Researcher: The nanobody covers a strand, its flanking loops and a neighbouring helical surface on a PqqD family protein from Streptomyces.

Target sequence: MPAEVHGRAVPRHGLEVRIRSSEGAILLARYDQAYELPEVAAFIWRRIDGTDRVEDIARAVAERYGIDAGTALTDTAEMLAWLLDEELIRLGD

Starting nanobody: QLQLVESGGGLVQAGGSMRLSCAASRNLGTGPMGWHRQAPGKQRELVAKIKLGIKVYADSVKGRFTISRDNTKNTVYLQMNSLKVEDTAVYYCAAEDGETGEEYWGQGTQVTVSS

Predicted complex (target, then binder):
Amino acid sequence: MPAEVHGRAVPRHGLEVRIRSSEGAILLARYDQAYELPEVAAFIWRRIDGTDRVEDIARAVAERYGIDAGTALTDTAEMLAWLLDEELIRLGD
Amino acid sequence: QLQLVESGGGLVQAGGSMRLSCAASRNLGTGPMGWHRQAPGKQRELVAKIKLGIKVYADSVKGRFTISRDNTKNTVYLQMNSLKVEDTAVYYCAAEDGETGEEYWGQGTQVTVSS
């Protein structure tokens, strides 16, 4: 059951996550698993800095990809909920 | 209410390649799809999964196996290259409904890698 991710939450990178970034893609490792992030997920990942709220990150997504703000918020929250479920991020607010 | 239809599998020599396919009988939304395997005497383990375009691999198969998904066909594929005897297992397709979180499993297909 993924945790609820709301617009005011502040995501942070997970403590046990290793970043093996390469040009065009981000590779993450945690324990014995490797995660290959596509472009949009990588963009969101790079915006996770422990300061911006989910709604701020979503606003950046909307601007970057030219999509409606409501859609950007829904998609960003869904992506972040999955990352949270995989313990690749953590939330504080 | 949901069927996962696996295809592929069989016998292959070490160093060879094989492709597994799994088609879902309906759209699963944003739910993950992927593959697990169980070798004799071992616990079932994740091989690869894909959700929202993010691909997850067990370290033991990274660089040799590739997962991909065709959303227009509700199908997930596992391309297995550079196969080793230790890849011998029953491979199970797994999927999760994106709305309900309910998990579904295929019947499994045997992959046997001979030396």

How do they meet?

Modeller: All structures and outcomes here are computed predictions, not assay results. Numbering is sequential along each chain, without an antibody scheme. The binder's Lys55, Tyr57 and Asp59 form backbone hydrogen bonds with the target's Glu36, Ala34 and Asp32. Its CDR2 residues Lys51, Leu52 and Ile54 gather around the target's Trp82, on a helix.

Researcher: Does V56I make a weaker or stronger partner?

Modeller: Weaker, by prediction. In CDR2, Val56 rests against the target's Gln33, Tyr35 and Trp82. Isoleucine loses Trp82, and the salt bridge from binder Lys49 to target Glu86 also goes. The extra bulk may fit poorly, so valine stays.

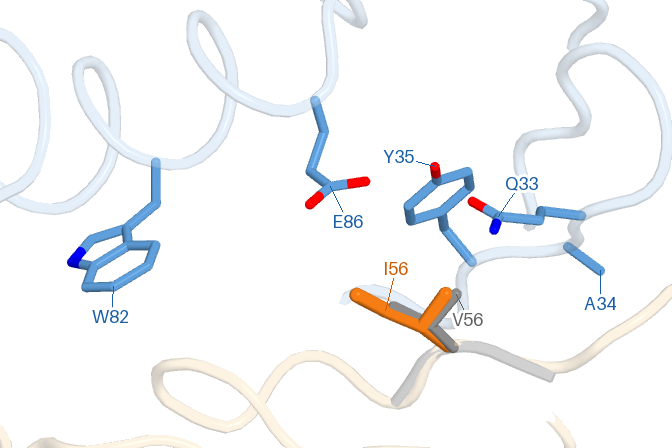
V56I is shown with the old side chain gray, the new one orange, and target residues including Gln33, Tyr35 and Trp82 blue. In every panel, a dashed line is a polar contact in that particular model; the description keeps to bonds found in a majority of the models.

Researcher: Is binding enhanced by K55I with Y57F?

Modeller: No, predicted binding is greatly diminished. Both CDR2 positions keep their backbone bonds to the target strand, so the contacts don't explain it. The lost charge or hydroxyl could matter.

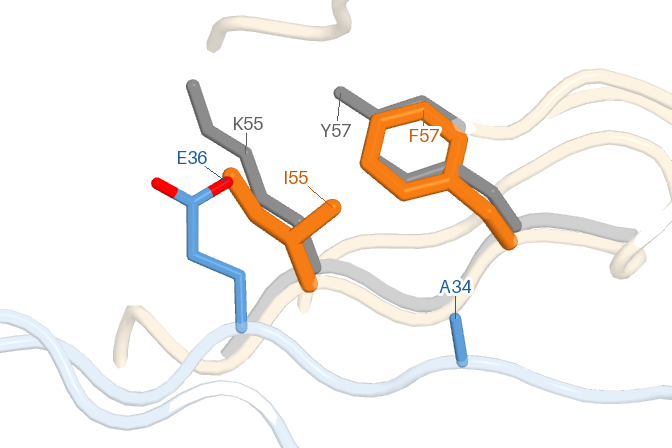
K55I and Y57F are shown with target Ala34 and Glu36.

Researcher: Would I54T with Y57R bind better or worse than the working design?

Modeller: Far worse, as modelled. Ile54 lies against the target's Pro38, Ala41, Met79 and Trp82, whereas threonine meets Tyr35, Leu37 and Trp82. Arg57 keeps the backbone bond and leans on target Ala34, which binder Lys62 leaves. Polar threonine may suit this greasy patch poorly, but either change could be responsible.

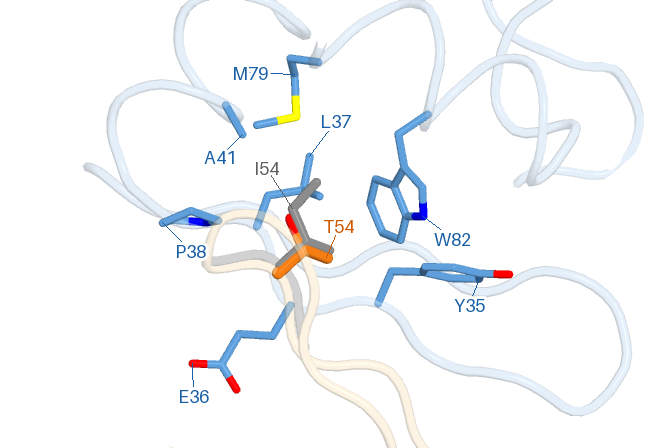
I54T is shown amid target residues including Pro38, Ala41, Met79 and Trp82.

Researcher: Is L52Y a gain, a loss or neutral?

Modeller: A predicted gain, and it enters the working design. Like leucine, tyrosine touches the target's Glu78, Met79 and Trp82, but its broad ring may cover that helix better. Binder Lys55 also settles against target Glu36.

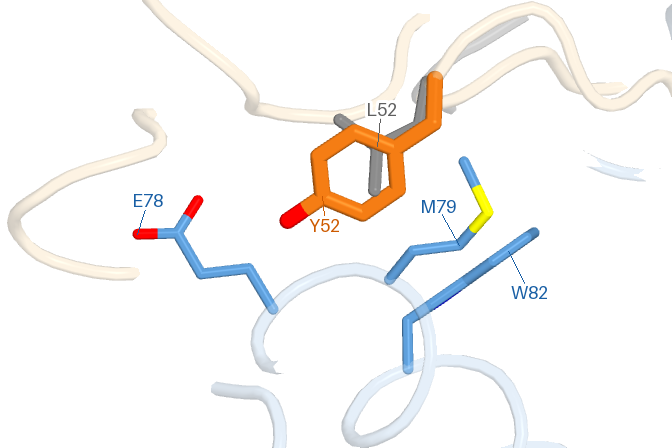
L52Y is shown with target Glu78, Met79 and Trp82.

Researcher: How would binding shift with Y52T and T100V?

Modeller: It is expected to weaken sharply. Thr52 only grazes target Met79, giving up the ring's helix contacts, although binder Ile54 gains target Leu37. In CDR3, Val100 loses a faint contact with target Met1. Losing the ring seems the likelier cause, though it isn't isolated.

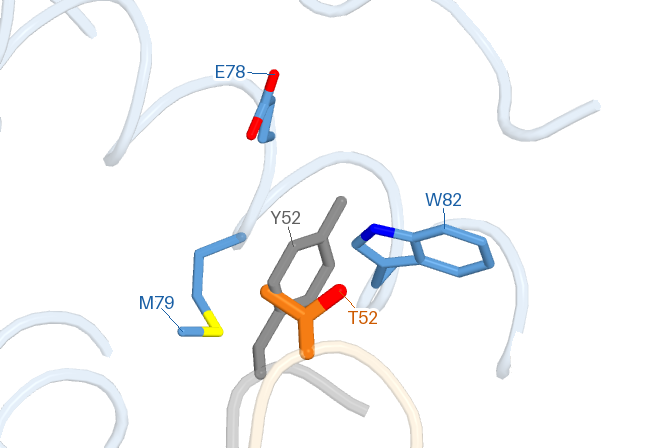
Y52T is shown beside target Glu78, Met79 and Trp82.

Researcher: Is the T30L design a weaker or stronger partner?

Modeller: Weaker, the prediction suggests. Either residue at this CDR1 position only brushes target Glu78, and binder Lys55 stops resting against target Glu36. Leucine may be a poorer neighbour for an acid, but the contacts say little.

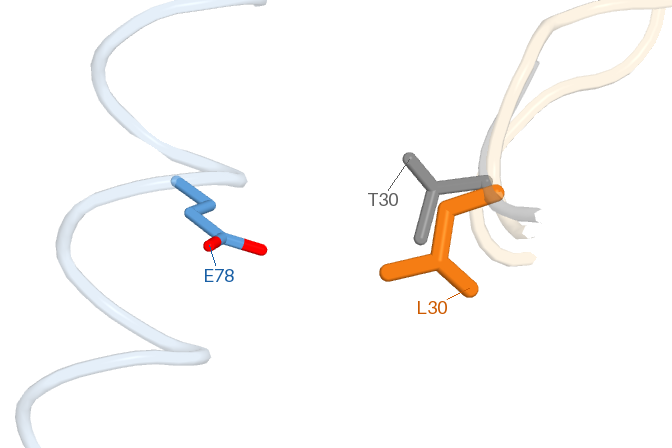
T30L is shown with target Glu78.

Researcher: Does V56S enhance binding?

Modeller: No, computed binding falls steeply. Serine hydrogen-bonds to the target's Gln33 and still touches Tyr35, but loses Trp82. Packing between binder Lys55 and target Glu36 goes too. A polar group is probably unwelcome beside these aromatic rings.

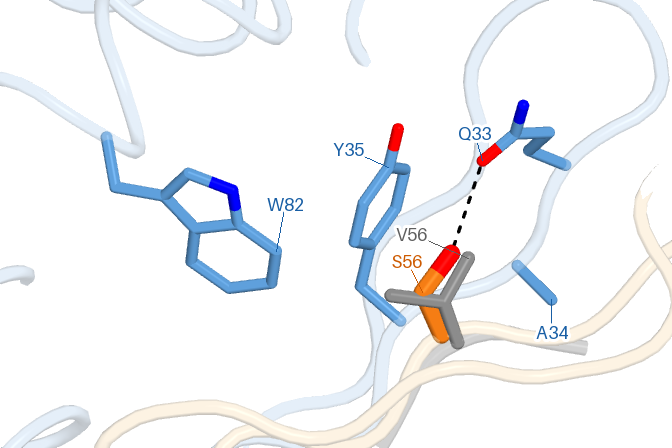
V56S is shown with target Gln33, Ala34, Tyr35 and Trp82.

Researcher: Would K55R with A58V bind better or worse?

Modeller: Better, by prediction, and both join the working design. Arg55 keeps the backbone bond to target Glu36 and adds a salt bridge with it. Nearby Val58, like alanine, hardly reaches target Asp32. Binder Tyr57 and Lys62 also close in on Glu36, and Ile54 on target Tyr35. Charge pairing is a plausible reason, but neither change can be credited alone.

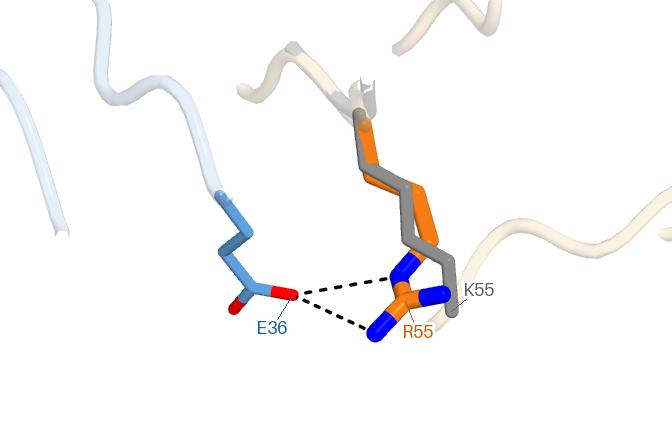
K55R is shown with target Glu36.

Researcher: Is I54F with Y57S a gain, a loss or neutral?

Modeller: A large predicted loss. Ile54 had nestled among the target's Tyr35, Pro38, Ala41 and Trp82, while Tyr57 lay along the strand. The new design can't be placed reliably, so there are no new contacts to interpret.

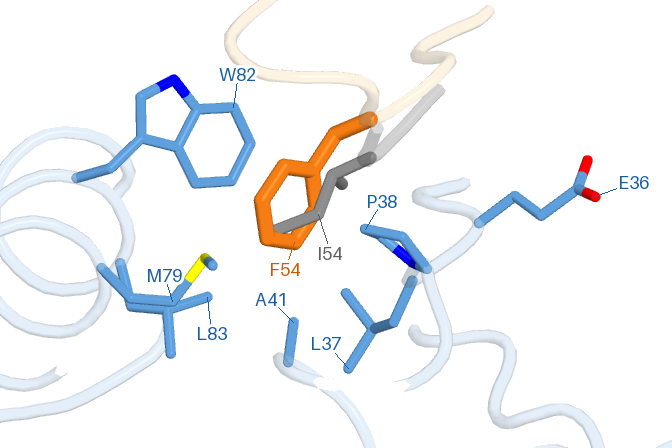
I54F is shown with target residues including Pro38, Ala41 and Trp82.

Researcher: How would binding shift with V58H?

Modeller: It is predicted to stay about the same. Histidine hydrogen-bonds to target Asp32, which valine only skimmed. Such a bond may merely replace one with water. The working design keeps Val58.

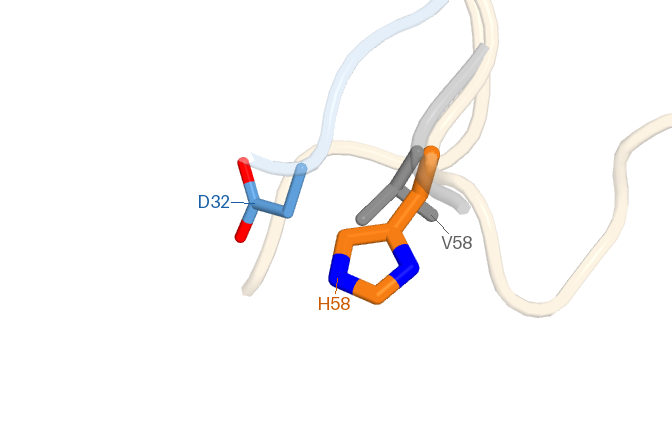
V58H is shown with target Asp32.

Researcher: Does K51W make a weaker or stronger partner?

Modeller: Weaker, as modelled. Lysine touched target Trp82, and tryptophan also reaches Glu78 and Met79. However, binder Tyr52 loses Met79 and Trp82, while Ile54 trades target Tyr35 for Leu37 and Met79. The new ring seems to compete with its neighbour for the same surface.

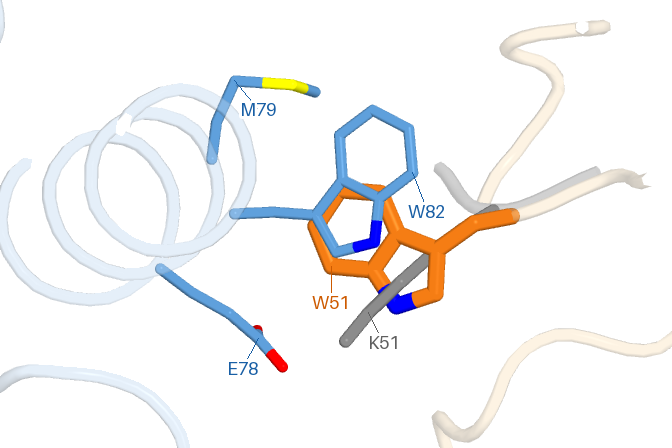
K51W is shown with target Glu78, Met79 and Trp82.

Researcher: Is binding enhanced by K49Y with Y52A?

Modeller: No, it is predicted to be much diminished. In CDR2, Tyr49 offers target Glu86 a hydrogen bond in place of a salt bridge, and Ala52 scarcely reaches target Met79 and Trp82. Binder Ile54 gains target Leu37 and Met79, while Lys62 loses its packing against Glu36. Both the missing charge and the missing ring could contribute.

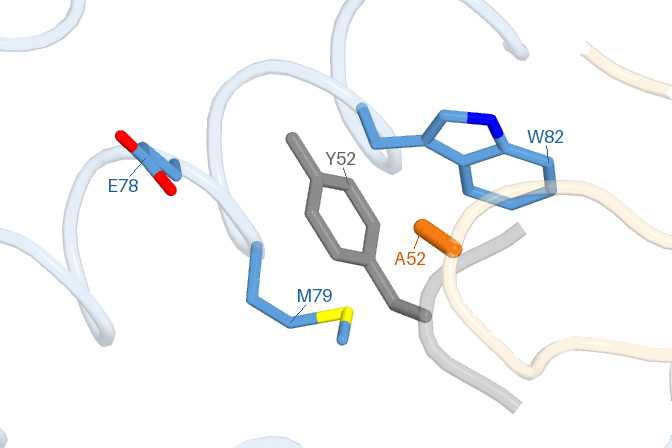
Y52A is shown near target Glu78, Met79 and Trp82.

Researcher: Would K51R bind better or worse than the working design?

Modeller: Better, by prediction, so it is carried forward. Both side chains lie against target Trp82, so the contacts don't reveal why. Arginine's flat, charged tip may stack more favorably on the indole ring.

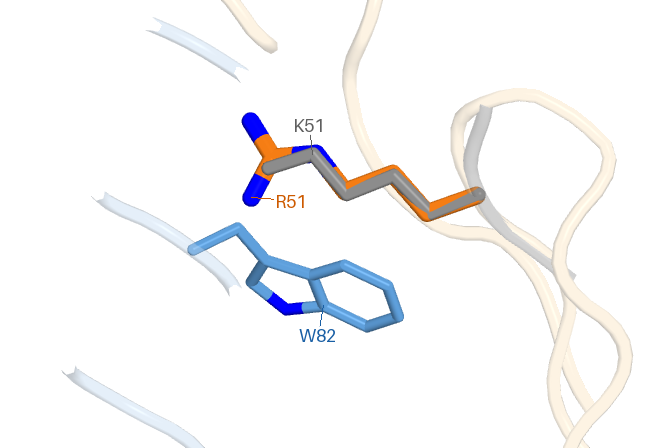
K51R is shown with target Trp82.

Researcher: Is Y52L a gain, a loss or neutral?

Modeller: A computed loss. Leucine keeps the target's Glu78 and Met79 but lets go of Trp82. Binder Thr30 gains a hydrogen bond to Glu78 and Val56 reaches Trp82, apparently without compensating. This agrees with the earlier preference for tyrosine.

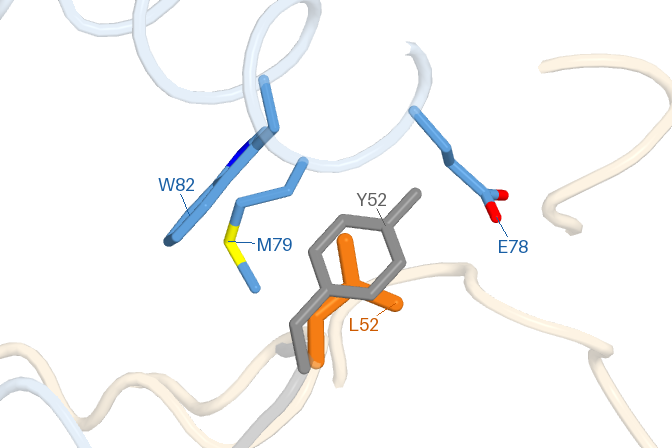
Y52L is shown with target Glu78, Met79 and Trp82.

Researcher: How would binding shift with Y52H?

Modeller: It is expected to weaken. Histidine meets the same target residues, Glu78, Met79 and Trp82. Its smaller, more polar ring may cover them less effectively.

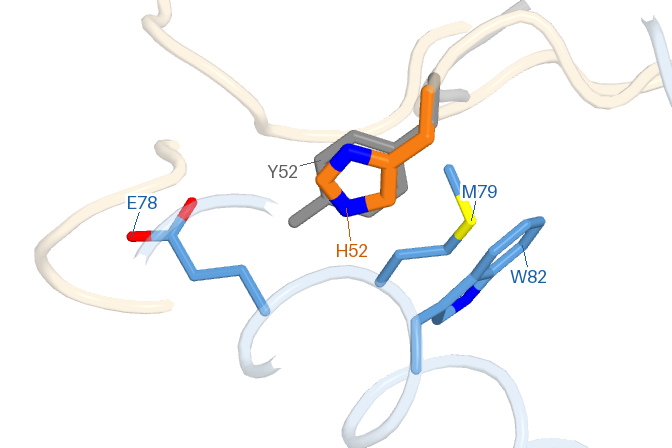
Y52H is shown beside target Glu78, Met79 and Trp82.

Researcher: Does Y52F with V56A make a weaker or stronger partner?

Modeller: Neither, as modelled, so the working design stands. Phenylalanine preserves tyrosine's helix contacts, while Ala56 keeps target Tyr35 but loses Gln33. Binder Leu46 picks up Gln33, Thr30 bonds to target Glu78, and Lys62 parts from target Glu36. Tyrosine's hydroxyl may be dispensable, though the changes could offset each other.

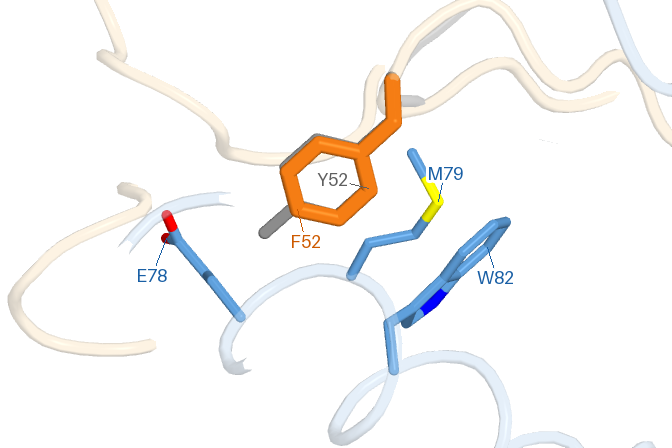
Y52F is shown with target Glu78, Met79 and Trp82.

Researcher: Does T30L with Y57D enhance binding?

Modeller: No, predicted binding drops greatly. Position 30 still only grazes target Glu78. Asp57 keeps the backbone bond to target Ala34 but loses Glu36, and binder Lys62 loses both, including its salt bridge. Repulsion between Asp57 and Glu36 is plausible, though T30L was also unfavorable alone.

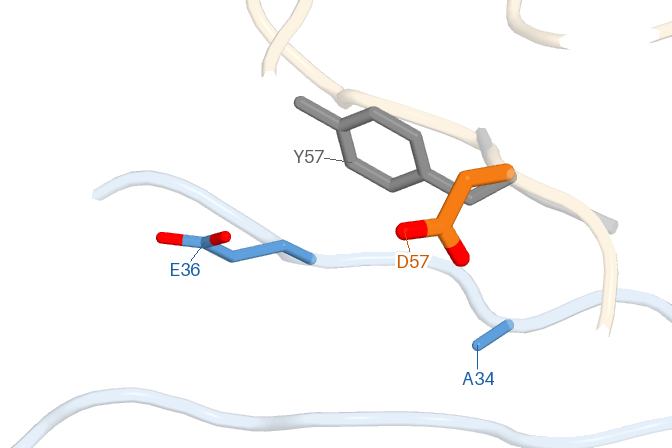
Y57D is shown with target Ala34 and Glu36.

Researcher: Would R51S bind better or worse?

Modeller: Worse, by prediction. Serine still touches target Trp82, which binder Val56 now reaches too. A short, neutral side chain probably offers that ring less than a long, positive one.

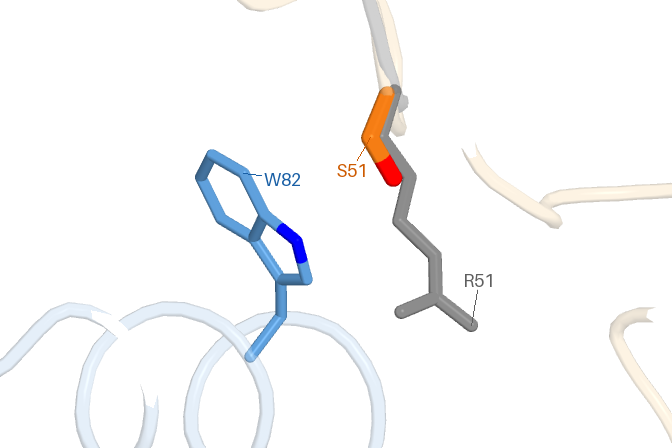
R51S is shown with target Trp82.

Researcher: Which design comes out best overall?

Modeller: The one carrying K51R, L52Y, K55R and A58V. It is predicted to bind far better than the start, with a confidently modelled interface.

Its sequence: QLQLVESGGGLVQAGGSMRLSCAASRNLGTGPMGWHRQAPGKQRELVAKIRYGIRVYVDSVKGRFTISRDNTKNTVYLQMNSLKVEDTAVYYCAAEDGETGEEYWGQGTQVTVSS

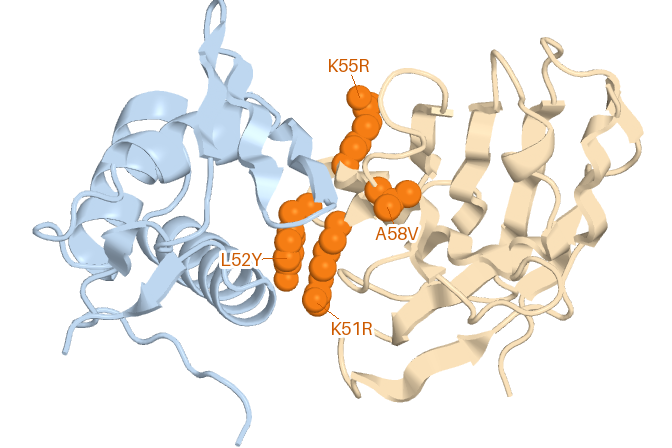
The final complex is shown with the target pale blue, the binder pale orange and the changed side chains as orange spheres.

Researcher: What does this target want from a binder?

Modeller: Along the target's strand and adjoining loop, the predictions favor backbone pairing through binder positions 55, 57 and 59, with Arg55 and Tyr57 as side chains. They also favor positive charge near the target's acids. In the final design, binder Lys49 pairs with Glu86, and Lys62 rather than Arg55 makes the salt bridge to Glu36.

Around target Trp82, they favor arginine at binder position 51, tyrosine or perhaps phenylalanine at 52, and isoleucine at 54, with a compact nonpolar residue at 56 against target Tyr35.

They argue against tryptophan or serine at 51, smaller or more polar replacements for the ring at 52, isoleucine or serine at 56, and leucine at 30. Replacing Lys49, Ile54 or Tyr57 also looks risky, although that evidence comes only from paired changes.